# Fitting a minibinder to ribosome-binding factor A

This site on bacterial ribosome-binding factor A poses a mixed chemical problem. Its helices, strands and loops present hydrophobic side chains alongside hydroxyls, charges and bare backbone. A binder must cover the greasy surface without stranding polar groups away from water or a hydrogen-bond partner.

Target sequence: MTTHARPERVGQEIQAAIGALLTRGELRDPRIGFITITGVKVSPDLRVAKVFYSMLGTDQEKADTQKGLDAAKGFVRREVTSAVNLRVSPEIFFAFDASVGEGDKIDRLLREVRGKEGW

Starting sequence of the 79-residue helical minibinder: MTKEELKKEMVEIAKNFEPELKKNGMTPEGFLRMMLRMAPRMKNSEAILGFTYFQVKFYGGSEEDAKRFVSFLKEYISQ

Co-folded model of the target and the binder:
Amino acid sequence: MTTHARPERVGQEIQAAIGALLTRGELRDPRIGFITITGVKVSPDLRVAKVFYSMLGTDQEKADTQKGLDAAKGFVRREVTSAVNLRVSPEIFFAFDASVGEGDKIDRLLREVRGKEGW
Amino acid sequence: MTKEELKKEMVEIAKNFEPELKKNGMTPEGFLRMMLRMAPRMKNSEAILGFTYFQVKFYGGSEEDAKRFVSFLKEYISQ
Repeated sequence: MTTHARPERVGQEIQAAIGALLTRGELRDPRIGFITITGVKVSPDLRVAKVFYSMLGTDQEKADTQKGLDAAKGFVRREVTSAVNLRVSPEIFFAFDASVGEGDKIDRLLREVRGKEGW
Repeated sequence: MTKEELKKEMVEIAKNFEPELKKNGMTPEGFLRMMLRMAPRMKNSEAILGFTYFQVKFYGGSEEDAKRFVSFLKEYISQ
């Protein structure tokens, strides 16, 4: 029988719960742009969950999204706790996933070089 | 194609990466519903098409899946 660390499995379940919220349109704050949840890391004691997200947009749109997600974290905490049937309700923190944005940034820089070279 | 035919085609494409969608709490139909909800709220239709391309690949869709999905979404939005 495969034994999983409980935080990793809880993290996967939280990610799925948040994905369902997105498909239902439950994050209604207009500051929240179009995001993808790229991962969830849960502390060993299950008291904290860090939710990583990515999006494309201007710096202003990214800043607004972070503010909207921060404002929504209480709502997300309640929905996740209910959906995952957690005995201990983890505190939710949202963090932008720069690793995905870094790849897109590189792709954009390459296209800009081609444009300057007259392509 | 009609809007209903375009939605059907996009759902069929999303079935190609249904296992990864399920890990993220989504069905093929739910993925499309999310896309269609967000598209009108974007100020730049090219931005939504680009991000949709990224999402299809992020959820395990092929390059062909991403290109076809975006092509159908572009036509859908243009109506």

All structures here were predicted, and the binding outcomes were computed from them, not measured. Each variant was made from, and compared with, the best design up to that point, called the parent sequence. Mutations always refer to the binder.

## Q55V/F58Y

Both mutations fell in binder helix 3, where Gln55 lay against target Phe34 and hydrogen-bonded to Thr36, and Phe58 rested on target Thr36 and Thr38. Predicted binding was greatly reduced, and no reliable complex emerged. Losing the amide or adding the hydroxyl could have been responsible; this pair could not separate them.

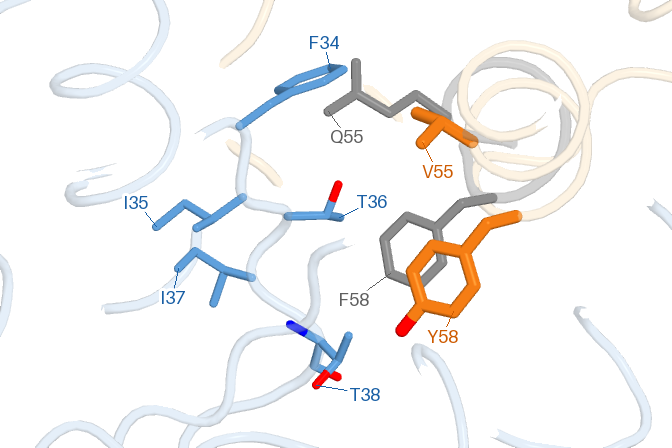
Q55V/F58Y beside target Phe34, Thr36 and Thr38, with old side chains gray, new ones orange and target residues blue. Dashes in these pictures mark polar contacts in a single prediction; the text counts only contacts that most of the models share.

## F58M

Methionine replaced the binder's Phe58, the ring covering target Thr36 and Thr38. The variant was much less likely to bind, by the model, and had no dependable placement. A flexible chain probably covered this strand less effectively than a flat, rigid ring.

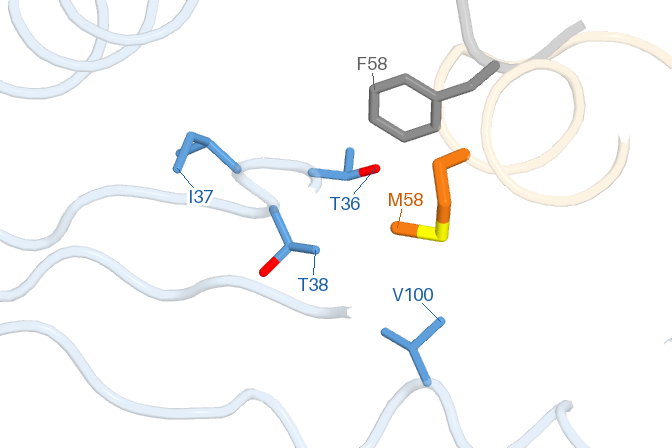
F58M with target Thr36, Ile37, Thr38 and Val100.

## S45K

Ser45, in binder helix 3, had no persistent target contact and was changed to lysine. The mutation was computed to be favorable and entered the parent sequence. Lys45 found no steady partner in this variant either, so the contacts did not explain the gain.

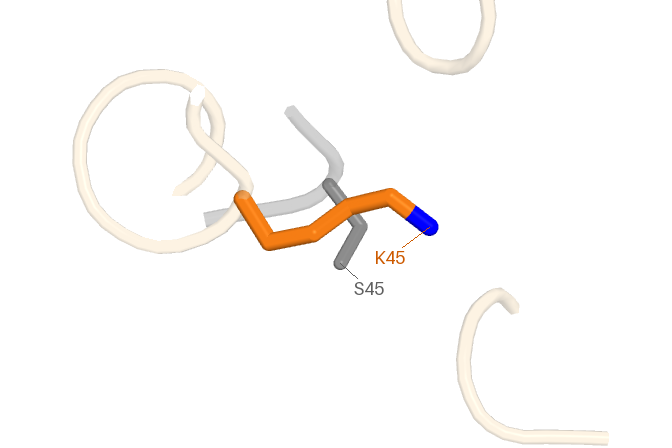
S45K, with no target residue near enough to draw.

## G25M

Gly25, a binder loop residue that grazed target Ala16, Gly19, Ala20 and Thr23, became methionine. This was predicted to be very harmful, and the binder's position became uncertain. The loop may have passed too close to the target helix to admit a side chain, or needed a backbone conformation that favors glycine.

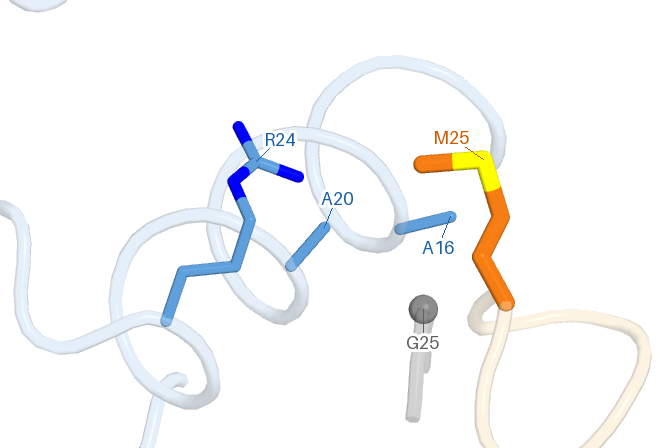
G25M with target Ala16, Ala20 and Arg24.

## M38I/K43R

Isoleucine replaced Met38, which extended from binder helix 2 onto target Gly33 and Phe34, while arginine replaced Lys43, a loop residue that brushed target Glu61. The variant was predicted to bind far worse and gave no trustworthy complex. Met38's closer contact made its loss the likelier cause, although neither mutation was tested alone.

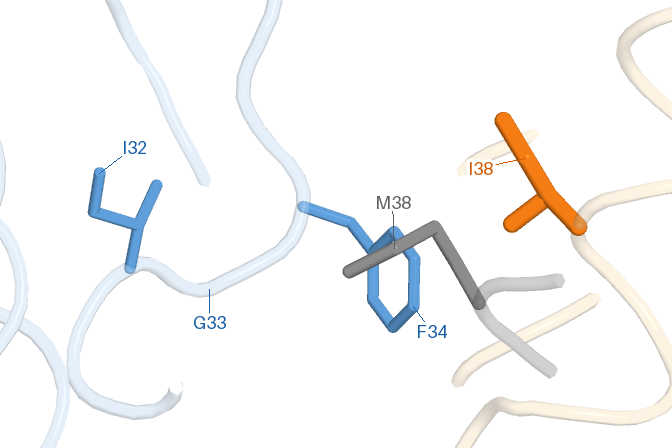
M38I with target Ile32, Gly33 and Phe34.

## M38V

The binder's Met38, lying on target Gly33 and Phe34, was next changed to valine alone. This was computed to be strongly unfavorable, again without a well-defined complex. Valine and isoleucine both branch beside the backbone, and probably neither could match methionine's flexible reach toward the target loop.

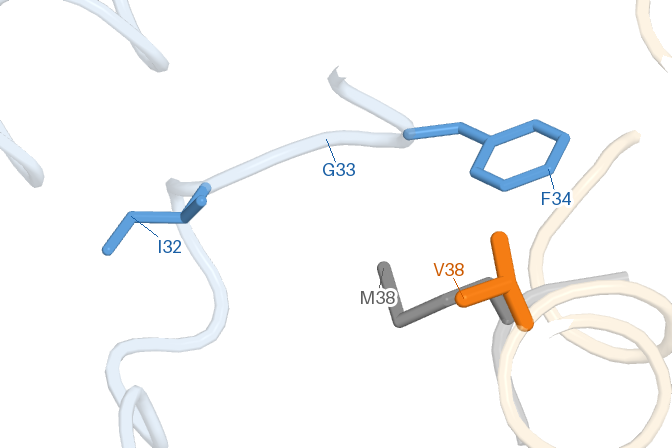
M38V with target Ile32, Gly33 and Phe34.

## K23V

Valine replaced Lys23 in binder helix 1, at the fringe of target Gln12 and Ala16. Predicted binding was reduced. Val23 kept the same faint contacts, which left the loss unexplained, though valine's low helix propensity may have contributed.

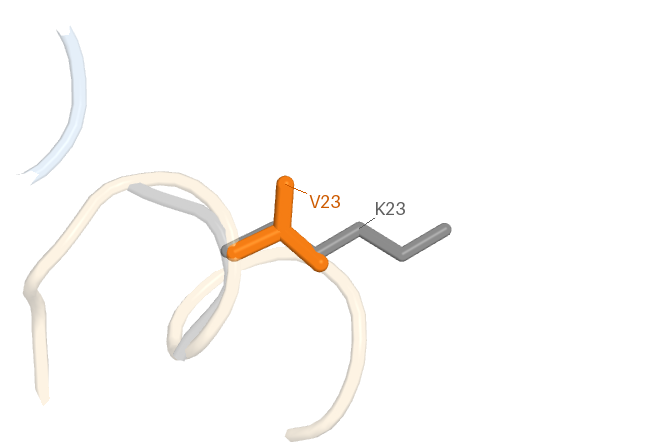
K23V, with no target residue close enough to show.

## R33E/Q55M

Arg33 in binder helix 2 hydrogen-bonded to the backbone of target Thr23, while Gln55 touched target Phe34 and hydrogen-bonded to Thr36. Changing them to glutamate and methionine, respectively, was predicted to be harmful.

Glu33 had no lasting contact, and Met55 retained Phe34 but lost the hydrogen bond. Elsewhere, binder Met34 reached target Thr23, and binder Tyr59 hydrogen-bonded to target Thr36 as Phe58 left it. Binder Lys67 also approached the like-charged target Lys116. Removing hydrogen-bond donors plausibly cost more than the rearrangement recovered, but each mutation's share was unknown.

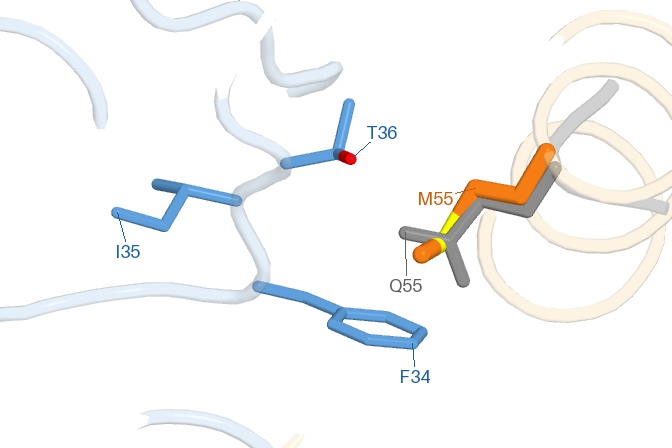
Q55M with target Phe34, Ile35 and Thr36.

## I48L

Ile48 in binder helix 3, which made no consistent target contact, became its isomer leucine. Predicted binding was improved, and the mutation was carried forward. Leu48 reached target Phe34, and binder Phe51 gained contact with target Ser54. Moving the branch outward probably put the same hydrophobic bulk where it could meet the target's ring.

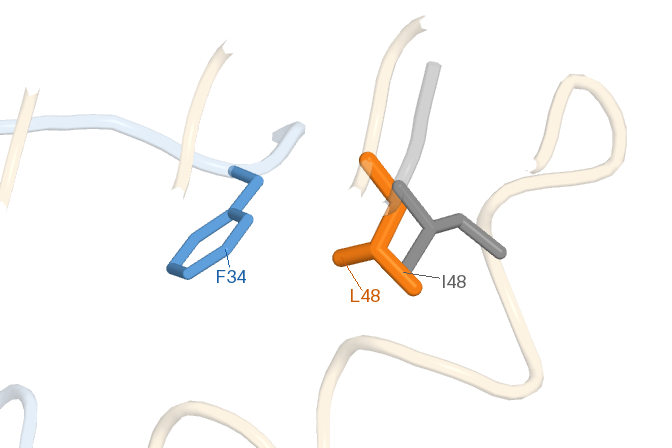
I48L with target Phe34.

## Y59G

Glycine replaced Tyr59, a residue of binder helix 3 that only skimmed target Thr36. By the model, the variant was far less likely to bind, and no convincing complex formed. So light a contact hardly explained this. Exchanging a large ring for flexible glycine may have undermined the helix or the binder's internal packing.

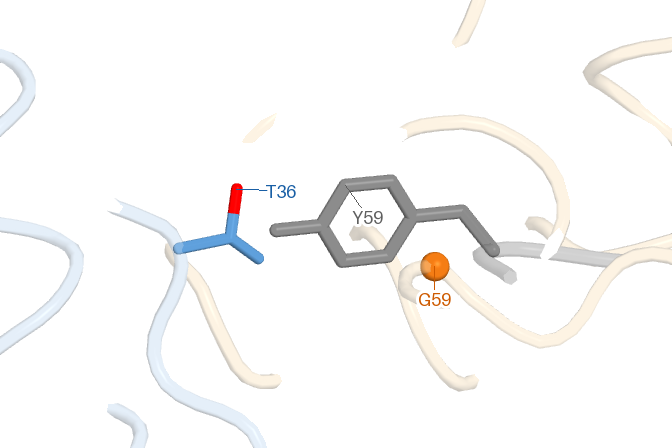
Y59G with target Thr36.

## F51N

Phe51 in binder helix 3 spread across target Phe34, Ile35, Ser54, Met55 and Leu56. With asparagine there, the variant was predicted to bind better and became the parent sequence.

Asn51 still touched Phe34 and Leu56, and it hydrogen-bonded to the Leu56 backbone. Binder Gln55 added a hydrogen bond to the backbone of target Ile35 and settled against Thr36, although binder Met34 lost contact with target Phe34. The small amide apparently satisfied backbone that a ring could only cover, and may have let Gln55 sit closer.

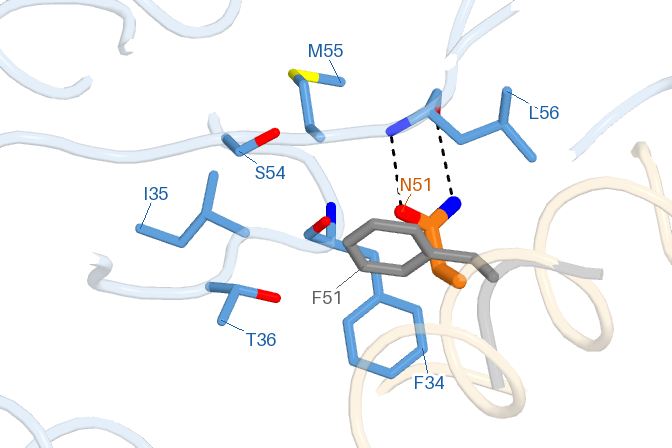
F51N with target Phe34, Ile35, Thr36, Ser54, Met55 and Leu56.

## Q55L

Leucine replaced binder Gln55, which now contacted target Phe34 and Thr36 and hydrogen-bonded to both Thr36 and the Ile35 backbone. The mutation was computed to be highly unfavorable, leaving the bound arrangement unresolved. Leucine offers similar bulk but no side-chain hydrogen bonds, suggesting that the amide mattered. The earlier pairs containing Q55V and Q55M fitted that reading.

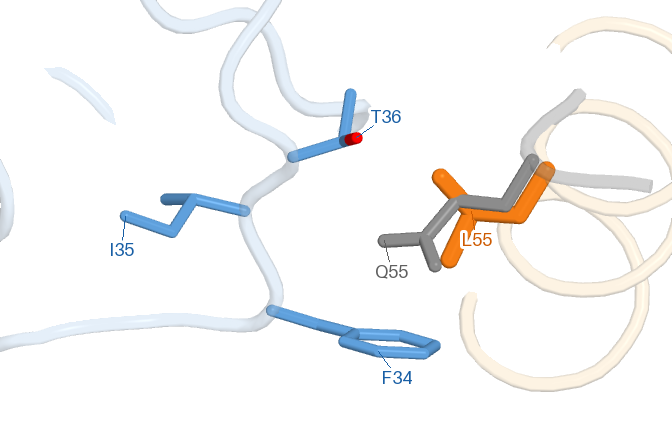
Q55L with target Phe34, Ile35 and Thr36.

## M26F

The binder loop residue Met26, nestled against target Gly19 and Thr23, became phenylalanine. The variant was predicted to bind worse. Phe26 kept Gly19 but lost Thr23, perhaps because a rigid ring could not follow the helix surface as methionine did.

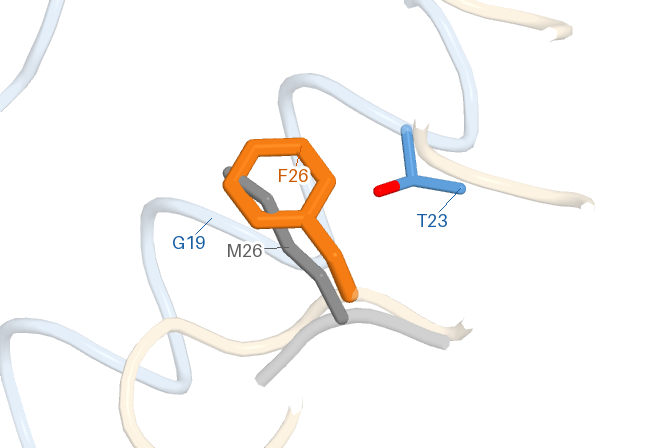
M26F with target Gly19 and Thr23.

## G25L/K74I

Leucine replaced binder Gly25, which lightly touched target Ala16, Gly19, Ala20 and Thr23, and isoleucine replaced Lys74, which leaned from helix 4 onto target Trp119. Predicted binding was sharply reduced.

Leu25 pressed on Ala16 and Ala20, and Ile74 stayed on Trp119. Binder Asn24 exchanged its hydrogen bond to target Gln15 for a backbone-to-backbone bond with Ala20. Binder Met34 and Phe54 gained target Phe34 and Leu56, respectively, but binder Leu48 lost Phe34 and Asn51 lost its bond to Leu56. Bulk at position 25 may have shifted the whole binder, consistent with G25M, though K74I could also have contributed.

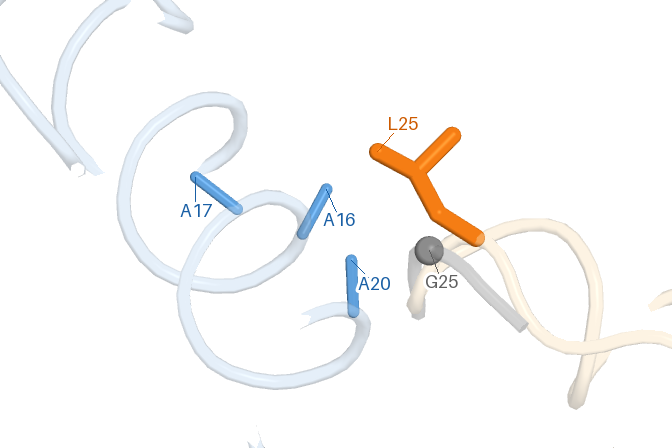
G25L with target Ala16, Ala17 and Ala20.

## F58Y

This mutation added a hydroxyl to binder Phe58, the ring over target Thr36 and Thr38. It was computed to be unfavorable. Tyr58 remained on Thr36 but traded packing against Thr38 for a hydrogen bond to its backbone. Farther away, binder Glu46 met target Arg114, and binder Val70 left target Trp119.

The new bond probably did not repay the lost packing and the cost of taking a hydroxyl out of water. The larger loss with Q55V/F58Y suggested that Q55V had added harm, although the parent sequences differed.

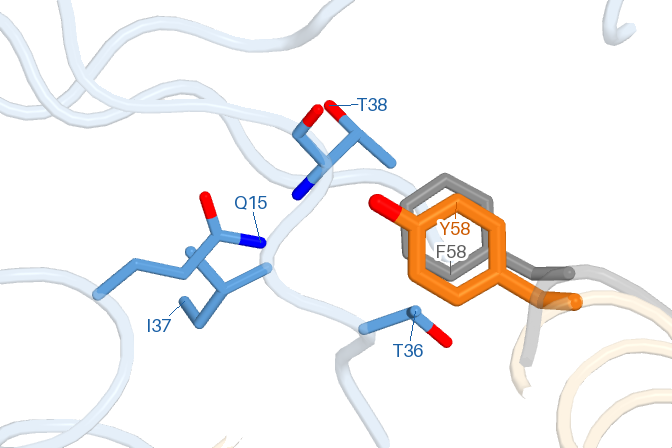
F58Y with target Gln15, Thr36, Ile37 and Thr38.

## N24S/V70R

Asn24 in binder helix 1 hydrogen-bonded to target Gln15, and Val70 in helix 4 contacted target Trp119. Substituting serine and arginine, respectively, was predicted to be very harmful. Ser24 only grazed Gln15 and its neighbors, and Arg70 scarcely met Trp119. Binder Met26 lost target Gly19, while binder Met34 gained target Phe34. Serine may have been too short for the hydrogen bond, or arginine a poor substitute for compact hydrophobic packing; the effects were not isolated.

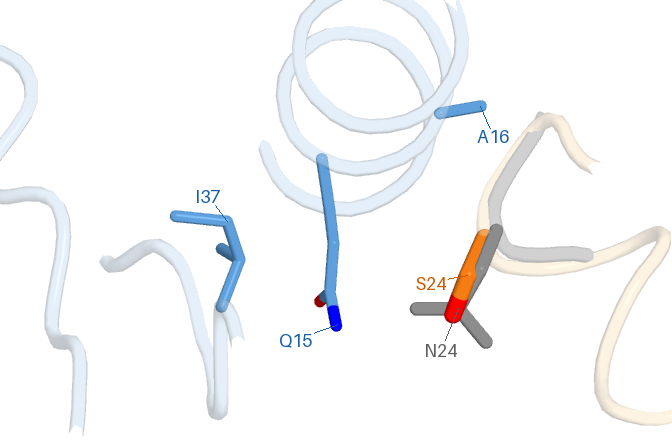
N24S with target Gln15, Ala16 and Ile37.

## L49Y

Tyrosine replaced Leu49, which faced target Trp119 from binder helix 3 and lay against it. Predicted binding was essentially unchanged, and the parent sequence kept leucine. Tyr49 made the same contact, suggesting that either side chain gave the tryptophan enough nonpolar surface.

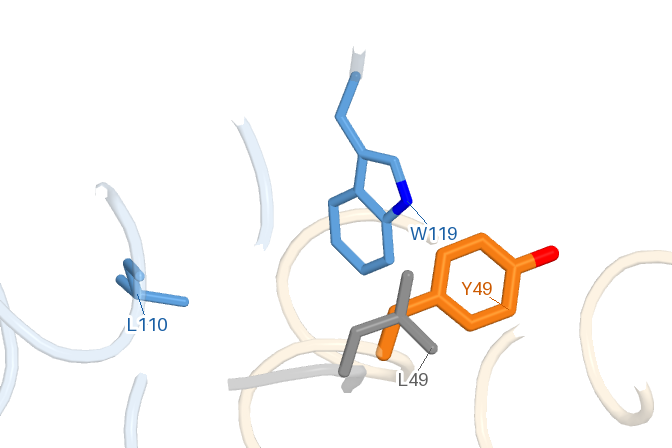
L49Y with target Leu110 and Trp119.

## M35V/G50I

Met35 in binder helix 2, which touched target Phe34, became valine. Gly50 in helix 3, in only faint contact with target Leu56, Ile106 and Leu110, became isoleucine. The variant was more likely to bind, by the model, and both mutations joined the parent sequence.

Val35 preserved the Phe34 contact, while Ile50 fitted against target Leu56, Leu109, Leu110 and Val113. Binder Tyr53 gained a hydrogen bond to target Glu112, and binder Phe54 lost target Ile106. Filling a hydrophobic gap at position 50 was a plausible explanation, but neither mutation could be credited separately.

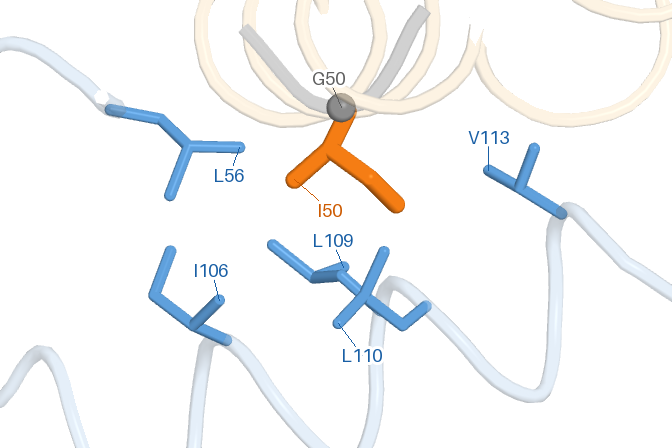
G50I with target Leu56, Ile106, Leu109, Leu110 and Val113.

## G30N

Gly30 in binder helix 2, just within reach of target Thr23, became asparagine. The mutation was predicted to be harmless but offered no clear gain and was not kept. Asn30 and binder Met34 both settled on Thr23, while binder Arg33 and Arg37 lost hydrogen bonds to the backbones of target Thr23 and Leu22, respectively. These changes may have canceled out.

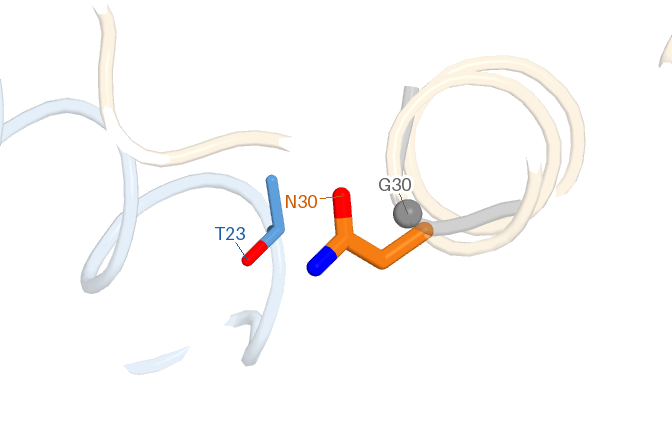
G30N with target Thr23.

## M35V/S45K/I48L/G50I/F51N together

The best design overall carried these five mutations. It was predicted to bind far better than the starting design, and its interface was modelled with confidence.

Final sequence: MTKEELKKEMVEIAKNFEPELKKNGMTPEGFLRMVLRMAPRMKNKEALLINTYFQVKFYGGSEEDAKRFVSFLKEYISQ

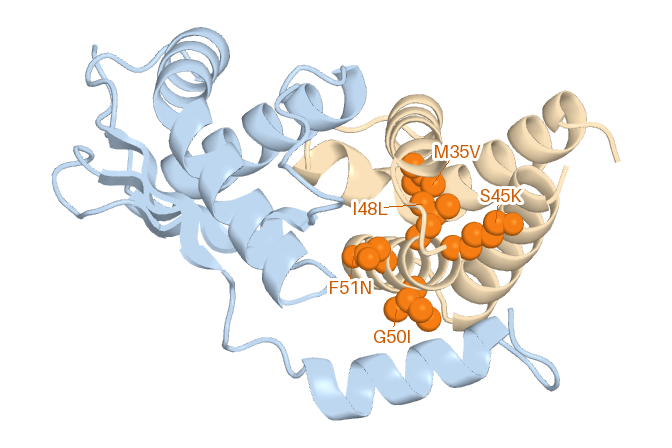
The whole final complex, with the target pale blue, the binder pale orange and the side chains of M35V/S45K/I48L/G50I/F51N as orange spheres.

## What this target wants from a binder

The predictions favored a hydrophobic surround for target Phe34, supplied by binder Met34, Val35, Met38, Met42 and Leu48. Shape mattered, with methionine preferred at 38 and leucine at 48. Beside this patch they favored amides: binder Asn51 for the backbone of target Leu56, and Gln55 for target Thr36 and the Ile35 backbone. Phenylalanine at binder position 58 best suited target Thr36 and Thr38.

On one flank, the favored design placed Ile50 against target Leu56, Leu109, Leu110 and Val113, and position 49 accepted leucine or tyrosine against target Trp119. On the other, it kept a close-fitting Gly25 and flexible Met26, with Asn24 hydrogen-bonding to target Gln15, and Arg33 and Arg37 to the target backbone around Thr23.

The predictions argued against bulk at binder position 25, a ring at 26, valine at 23 or 38, a nonpolar residue at 55, methionine or tyrosine at 58, and glycine at 59. Overall, they favored matching each patch in shape and polarity over simply adding hydrophobic surface.